Engineer: The target is a DUF2059 domain-containing protein from Gammaproteobacteria.

Target sequence: MIKRYLTSASVAFLFAAINTTSIQAASPTEELLSLTNVQGTLNHTFDSILPMYKQQAIQLVQQHTGHTSFTARDQQAVERITQSMLANSQAYLQRMNIMQSIQGVYATYYTDQEIQAYVKFLKSPEGRSIMSKQNQLNTAVEQQIAMAISTVAKSPGFQQKIAQDTQTILAELPRR

Starting minibinder: LEEIAEKLAEGLDEETARRLREQFREAEREMERNGINDPLARIFYVLFALLGFFITYAVEKRNS

Predicted complex (target, then binder):
Amino acid sequence: MIKRYLTSASVAFLFAAINTTSIQAASPTEELLSLTNVQGTLNHTFDSILPMYKQQAIQLVQQHTGHTSFTARDQQAVERITQSMLANSQAYLQRMNIMQSIQGVYATYYTDQEIQAYVKFLKSPEGRSIMSKQNQLNTAVEQQIAMAISTVAKSPGFQQKIAQDTQTILAELPRR
Amino acid sequence: LEEIAEKLAEGLDEETARRLREQFREAEREMERNGINDPLARIFYVLFALLGFFITYAVEKRNS
Repeated sequence: MIKRYLTSASVAFLFAAINTTSIQAASPTEELLSLTNVQGTLNHTFDSILPMYKQQAIQLVQQHTGHTSFTARDQQAVERITQSMLANSQAYLQRMNIMQSIQGVYATYYTDQEIQAYVKFLKSPEGRSIMSKQNQLNTAVEQQIAMAISTVAKSPGFQQKIAQDTQTILAELPRR
Repeated sequence: LEEIAEKLAEGLDEETARRLREQFREAEREMERNGINDPLARIFYVLFALLGFFITYAVEKRNS
């Protein structure tokens, strides 16, 4: 009874009722984003930007007032501008529904069956263990790459080849 | 991510484009200093930094 035979306004009303039931049973894509903590990453990064926004607010107050030493009023203005930048950035991203946009990207790359399989994996003990190690793994891999680059840069064969190639190239330039 | 900064800079005058590139470099330095290594977190950080740049640019333009 019920289904999708209704007008657009009725669809919106049924959507609200269906969404109330569906909100308790999140879609597989929503569940995937929750299990990979995309919202938490966004929130944490938003908190991390505060020092940069404060520096920008300081520059705006300095440019407007010409002050080299900030009064109490100047410092208050910096704080208010910083909080306005944070609040408005967050509010405008929410209005754009950035999480819905990210869900749409997942639907471009994965089938529903693949999303469901991925969710099942992430809920498994092995999936949870793998996900909990991602930051440590990424850091360790980056350190291994940095060590490899250092080893190559220090190797005599690499140094000799660079010296030879550089001398050949410089010899092609006009002499002083 | 550097490609995004360069595409945005193409739509700006030379002075503003130079300031945008410097803001991107500052965002990179801050991410390294704060240990922000996760690729998704780095993307979000750069987006927020560029949003802040354009906020200050818009304010400066209104005050000129």

All structures and binding outcomes here are computed predictions, not measurements.

The first design is A27I+G52Q. Binder Ala27, on helix 2, grazes target Met52, while binder Gly52, on helix 3, grazes target Tyr53, Gln56 and Met85. What affinity change is expected?

Analyst: A decrease, with no reliable bound arrangement. Glutamine may crowd the space around glycine, though either substitution could be responsible.

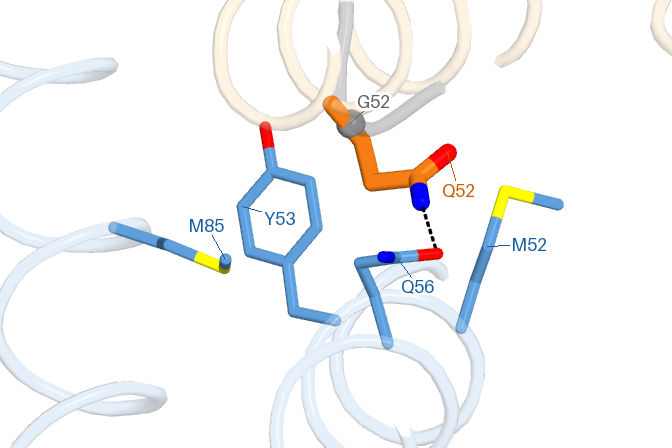
G52Q, with the old residue gray, the new orange, and target Met52, Tyr53, Gln56 and Met85 blue. Throughout, dashed lines are the polar contacts of just the one model drawn; the text goes by what most predictions agree on, which may be fewer bonds.

Engineer: E30D+G52Q pairs that glycine substitution with shortening Glu30, which rests against target Met52. Is binding lost?

Analyst: Yes, predicted binding declines, and placement is again uncertain. The shared G52Q is the suspect, but neither design isolates it.

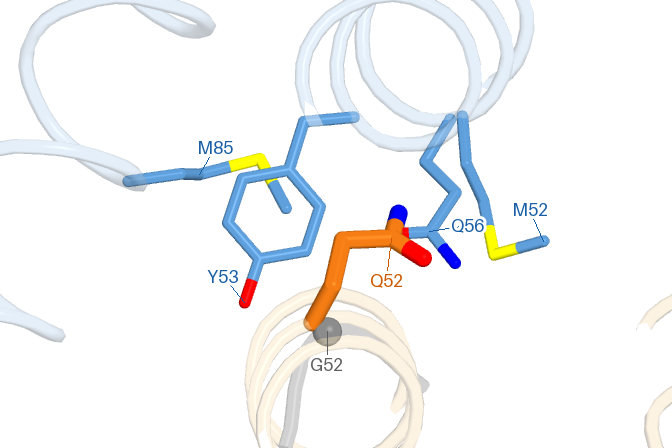
G52Q overlaid on the earlier pose, with target Met52, Tyr53, Gln56 and Met85.

Engineer: Binder Ala49 brushes target Ile49, Met52 and Gln56; binder Asn63 has no stable partner. A49W+N63H: keep or toss?

Analyst: Either. Predicted binding is about the same, so the start remains the incumbent. Tryptophan adds only a glancing contact with target Tyr53, and histidine finds no partner, which may explain it.

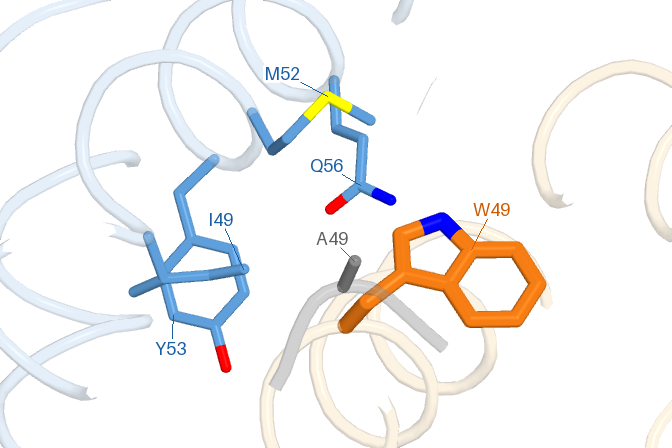
A49W beside target Ile49, Met52, Tyr53 and Gln56.

Engineer: Binder Gln23 skims target Met52 and Gln56, while binder Tyr45 lies against target Thr45, Ser48, Ile49 and Met52. Explain whether Q23H+Y45D gains or loses affinity.

Analyst: It loses predicted affinity and has no dependable pose. Trading a broad ring for a short, charged group probably strips away packing.

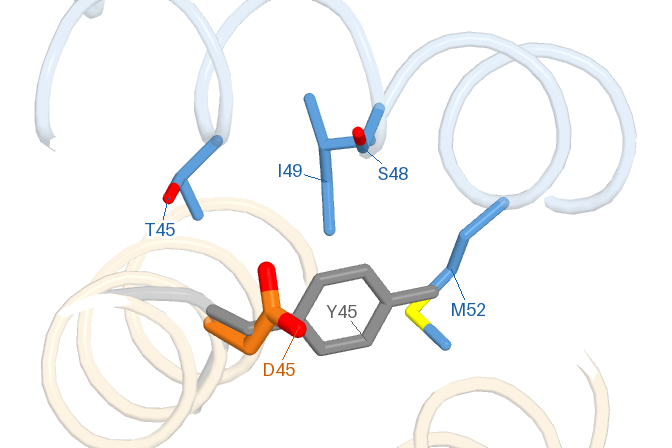
Y45D overlaid on the earlier pose, with target Thr45, Ser48, Ile49 and Met52.

Engineer: Binder Phe44 nestles among target Val38, Thr41, Leu42, Thr45 and Ile102; binder Val59 meets target Leu60. What is the expected affinity change for F44I+V59L?

Analyst: A decrease, with no convincing placement. Isoleucine may underfill the ring's largely hydrophobic site, although V59L could contribute.

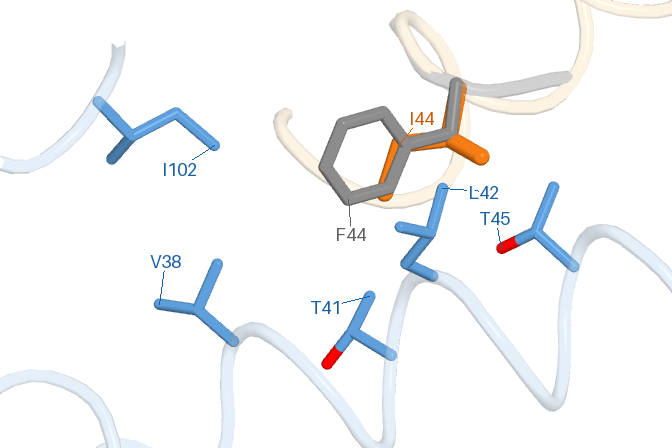
F44I overlaid on the earlier pose, with target Val38, Thr41, Leu42, Thr45 and Ile102.

Engineer: Q23H+I55M replaces the lightly engaged Gln23 again, along with Ile55, which contacts target Met85. Is binding lost?

Analyst: No, a large gain is predicted, making this the incumbent. His23 settles against target Met52 and Gln56, and Met55 reaches both target Tyr53 and Met85. Binder Thr56 and the Gly52 backbone gain hydrogen bonds to target Gln56. A flat ring and a flexible, unbranched chain plausibly fit more closely, but their contributions aren't separated.

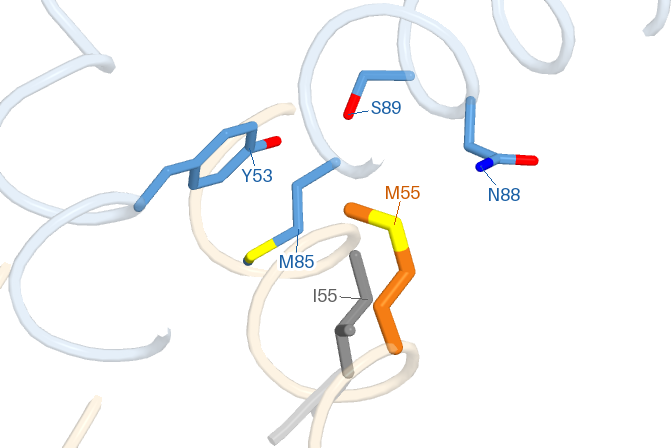
I55M beside target Tyr53, Met85, Asn88 and Ser89.

Engineer: M55I+T56I reverts that methionine and replaces Thr56, which touches target Leu60 besides bonding to Gln56. Keep or toss?

Analyst: Toss; modelled binding worsens. Ile55 retains only target Met85. Ile56 contacts target Gln56 and Leu60 but lacks a hydroxyl, and the binder's Gly52 hydrogen bond disappears too. Losing both bonds probably hurts.

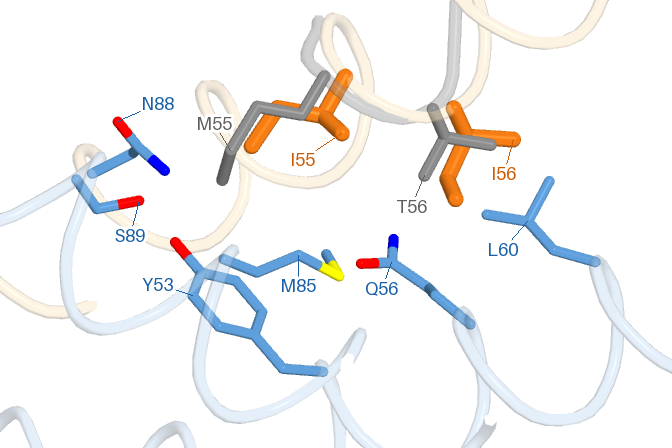
T56I and M55I with target Tyr53, Gln56, Leu60, Met85, Asn88 and Ser89.

Engineer: In the incumbent, Gly52 bonds through its backbone to target Gln56. Does G52T gain or lose affinity?

Analyst: It loses heavily in the prediction, leaving no trustworthy pose. This lone substitution suggests the helix approaches too closely to accommodate threonine, consistent with both glutamine designs.

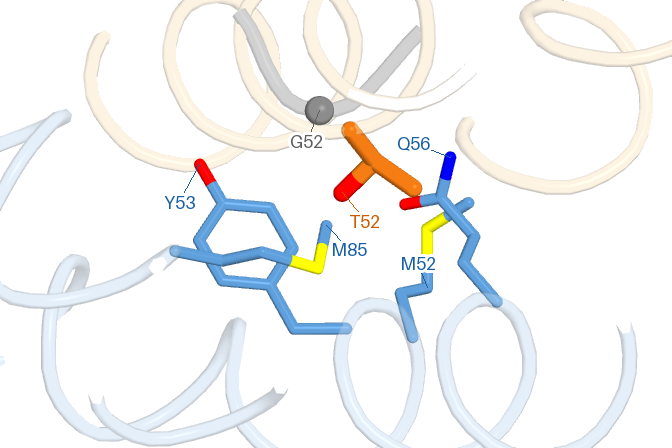
G52T overlaid on the earlier pose, with target Met52, Tyr53, Gln56 and Met85.

Engineer: Binder Arg25, on helix 2, makes no lasting target contact. What affinity change is expected from R25E?

Analyst: None to speak of, so the incumbent stays. Glutamate is equally unengaged, presumably why the charge reversal is tolerated.

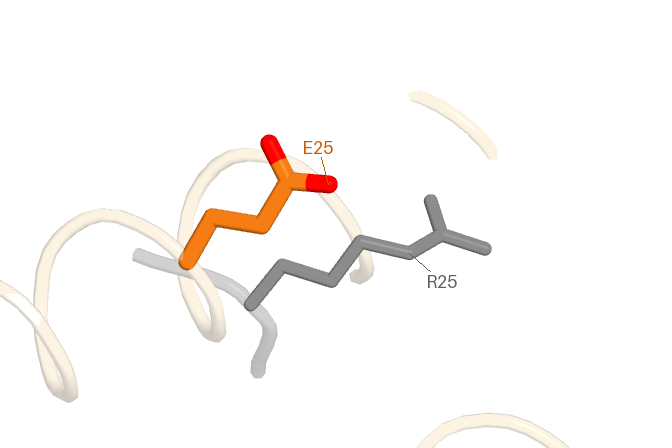
R25E, with no target residue near enough to draw.

Engineer: Binder Glu30 leans on target Met52, and binder Met55 on target Tyr53 and Met85. Is binding lost with E30N+M55F?

Analyst: Yes, computed binding declines. Asn30 only skims target Met52, Phe55 keeps just target Met85, and binder Thr56 loses its hydrogen bond. The rigid ring may fit less readily than methionine, though shortening position 30 could also matter.

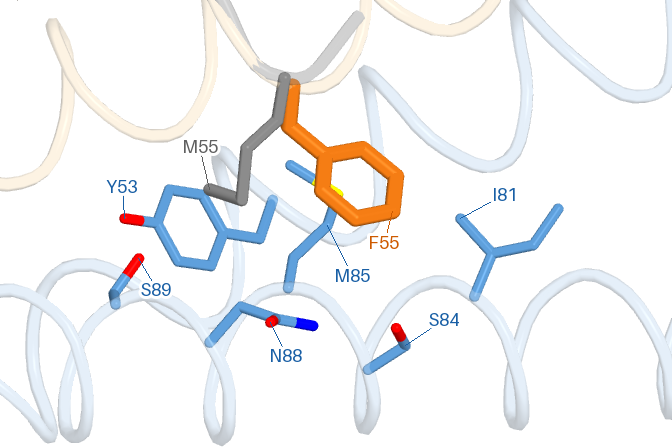
M55F with target Tyr53, Ile81, Ser84, Met85, Asn88 and Ser89.

Engineer: Binder loop residue Ile36 grazes target Ser48, and Ala41, on the binder's helix 3, grazes target Thr41 and Thr45. I36Q+A41N: keep or toss?

Analyst: Toss; predicted binding worsens. Gln36 disengages, Asn41 presses against target Thr41, and the binder shifts. Its His23, Ala27 and Tyr45 lose packing with target Gln56, Met52 and Thr45, respectively. Extra bulk at position 41 may lever it out of place.

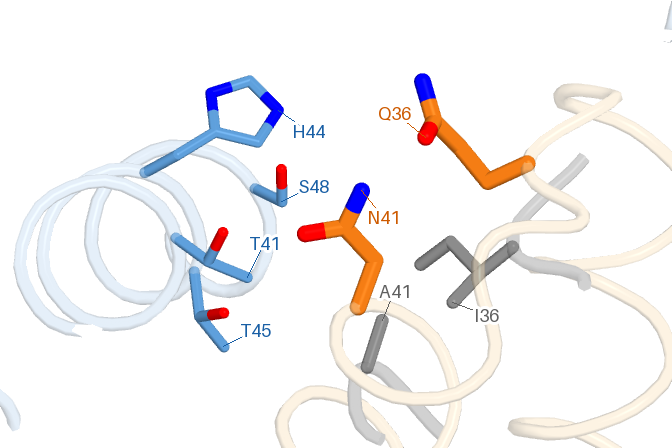
A41N and I36Q with target Thr41, His44, Thr45 and Ser48.

Engineer: Binder Phe53 lightly touches target Gln56. Explain whether F53H gains or loses affinity against the incumbent.

Analyst: It loses predicted affinity. Histidine contacts and hydrogen-bonds to target Gln56, but binder His23 loses its packing there, and both His23 and Ala27 loosen from target Met52. The new bond apparently cannot repay that disruption.

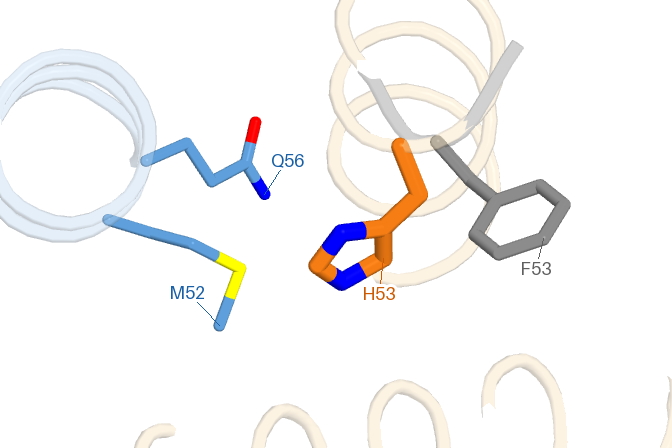
F53H beside target Met52 and Gln56.

Engineer: Binder Glu30 meets target Met52, while binder Leu51 sits against target Ser89 and Tyr92. What change is expected with E30L+L51V?

Analyst: A decrease in predicted affinity. Both replacements keep those partners. Binder Glu26 gains a hydrogen bond to target Gln55, while binder Tyr45 loses target Met52. These mixed changes don't clearly explain the result.

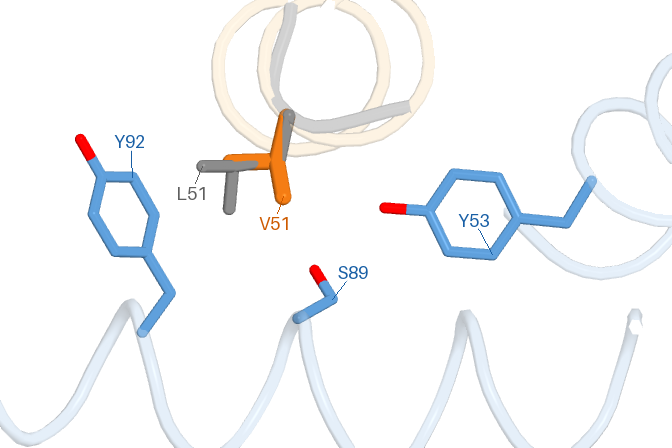
L51V beside target Tyr53, Ser89 and Tyr92.

Engineer: The binder's Asn34, on helix 2, and Asn37, in the loop, have no consistent target partners. Is binding lost with N34M+N37R?

Analyst: No, predicted binding improves, and this becomes the incumbent. Met34 lies against target Ser48, and Arg37 just reaches target Glu142. Longer side chains may extend the interface, helped by opposite charges, but neither earns sole credit.

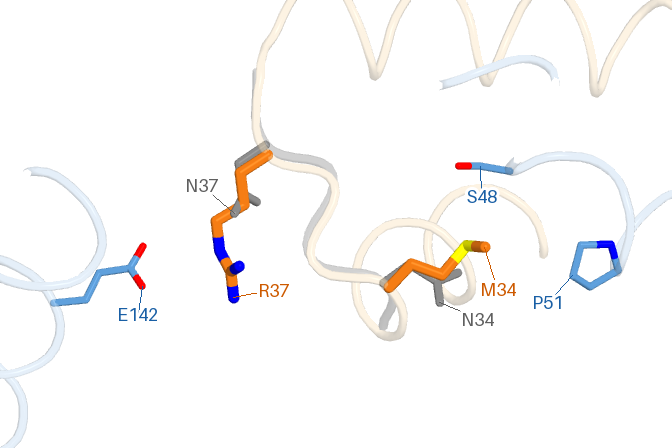
N34M and N37R with target Ser48, Pro51 and Glu142.

Engineer: Binder Ala27 rests on target Met52, and binder Leu40 on target Val38 and Thr41. A27F+L40Q: keep or toss?

Analyst: Toss; modelled binding worsens. Both retain their partners, and binder Glu30 regains target Met52. However, binder His23 and Ala49 lose packing on that methionine, and His23 also loses target Gln56. Phenylalanine may displace its neighbours, while polar glutamine may suit target Val38 poorly.

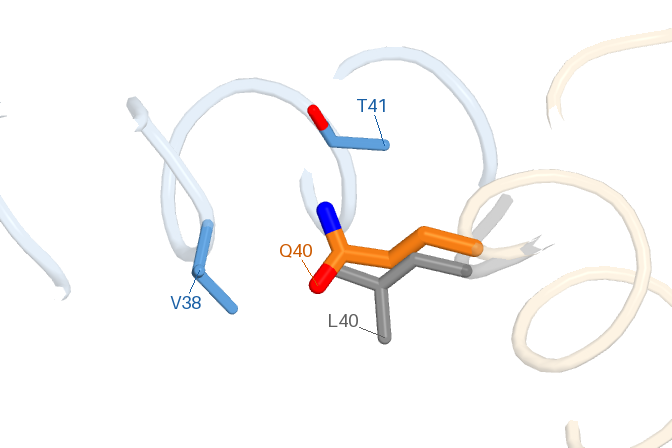
L40Q beside target Val38 and Thr41.

Engineer: Binder Met55 spans target Tyr53 and Met85. Does M55L alone gain or lose affinity?

Analyst: It is predicted to lose affinity. Leucine keeps target Met85 but exchanges Tyr53 for Asn88. Both side chains are hydrophobic, so methionine's advantage probably lies in shape and flexibility.

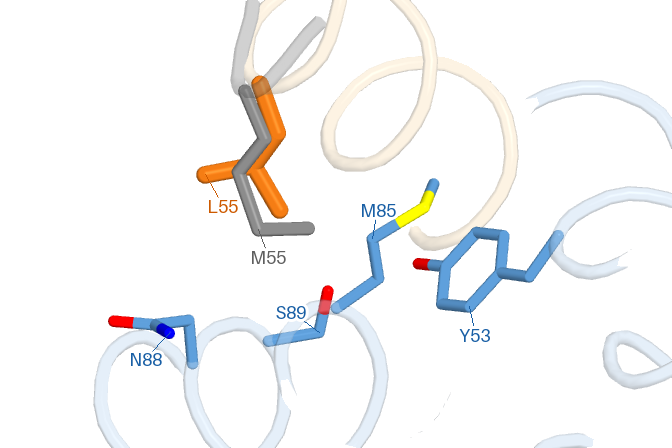
M55L beside target Tyr53, Met85, Asn88 and Ser89.

Engineer: Binder Phe48 contacts target Leu42, Thr45, Phe46, Ile49 and Leu93, and its backbone hydrogen-bonds to target Tyr53. What affinity change is expected for F48L?

Analyst: An increase, giving a new incumbent. Leucine keeps the hydrogen bond and target Thr45, Phe46 and Ile49, while binder Met55 loses its packing with target Tyr53. A smaller side chain might relieve crowding, but the contacts alone don't explain the gain.

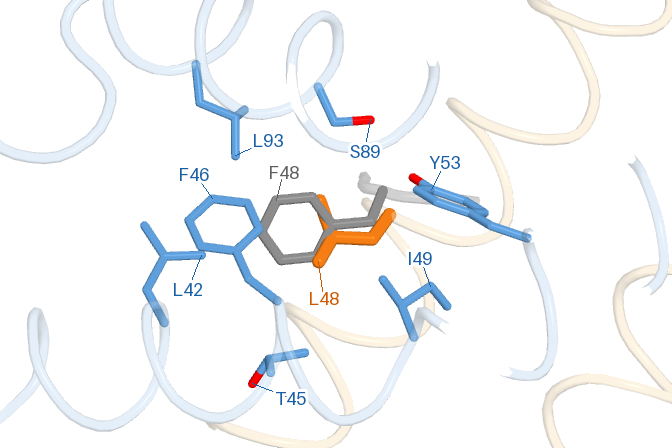
F48L with target Leu42, Thr45, Phe46, Ile49, Tyr53, Ser89 and Leu93.

Engineer: Which design ranks best overall?

Analyst: The one carrying Q23H+N34M+N37R+F48L+I55M. It is predicted to bind far better than the start, with a confidently modelled interface where its Arg37 forms a salt bridge to target Glu142.

Its sequence: LEEIAEKLAEGLDEETARRLREHFREAEREMERMGIRDPLARIFYVLLALLGFFMTYAVEKRNS

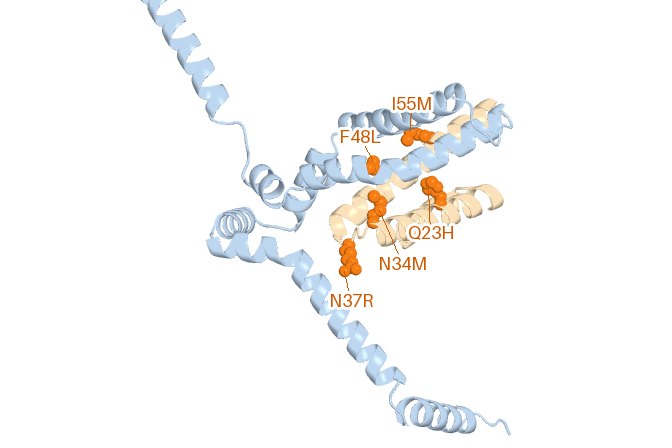
The final complex, with the target pale blue, the binder pale orange, and side chains differing from the start as orange spheres.

Engineer: What does this target want from a binder?

Analyst: The predictions favor a largely hydrophobic face on binder helix 3. Leu40, Phe44 and Tyr45 cover the target's stretch from Val38 to Met52, while binder Leu47, Leu51 and Val59 meet target Leu93, Tyr92 and Leu60. Fit appears to matter more than size: leucine is preferred to phenylalanine at binder position 48, and methionine to leucine at 55. Binder Gly52 and Thr56 supply backbone and hydroxyl hydrogen bonds to target Gln56.

Around that face, the favored binder sets His23 and a small Ala27 against target Met52, a long Met34 against target Ser48, and a positive Arg37 by target Glu142.

The predictions argue most strongly against enlarging binder Gly52. They also disfavor new contacts that cost existing packing around target Met52 and, less certainly because those substitutions come in pairs, removing the binder's rings at 44 and 45 or its hydroxyl at 56.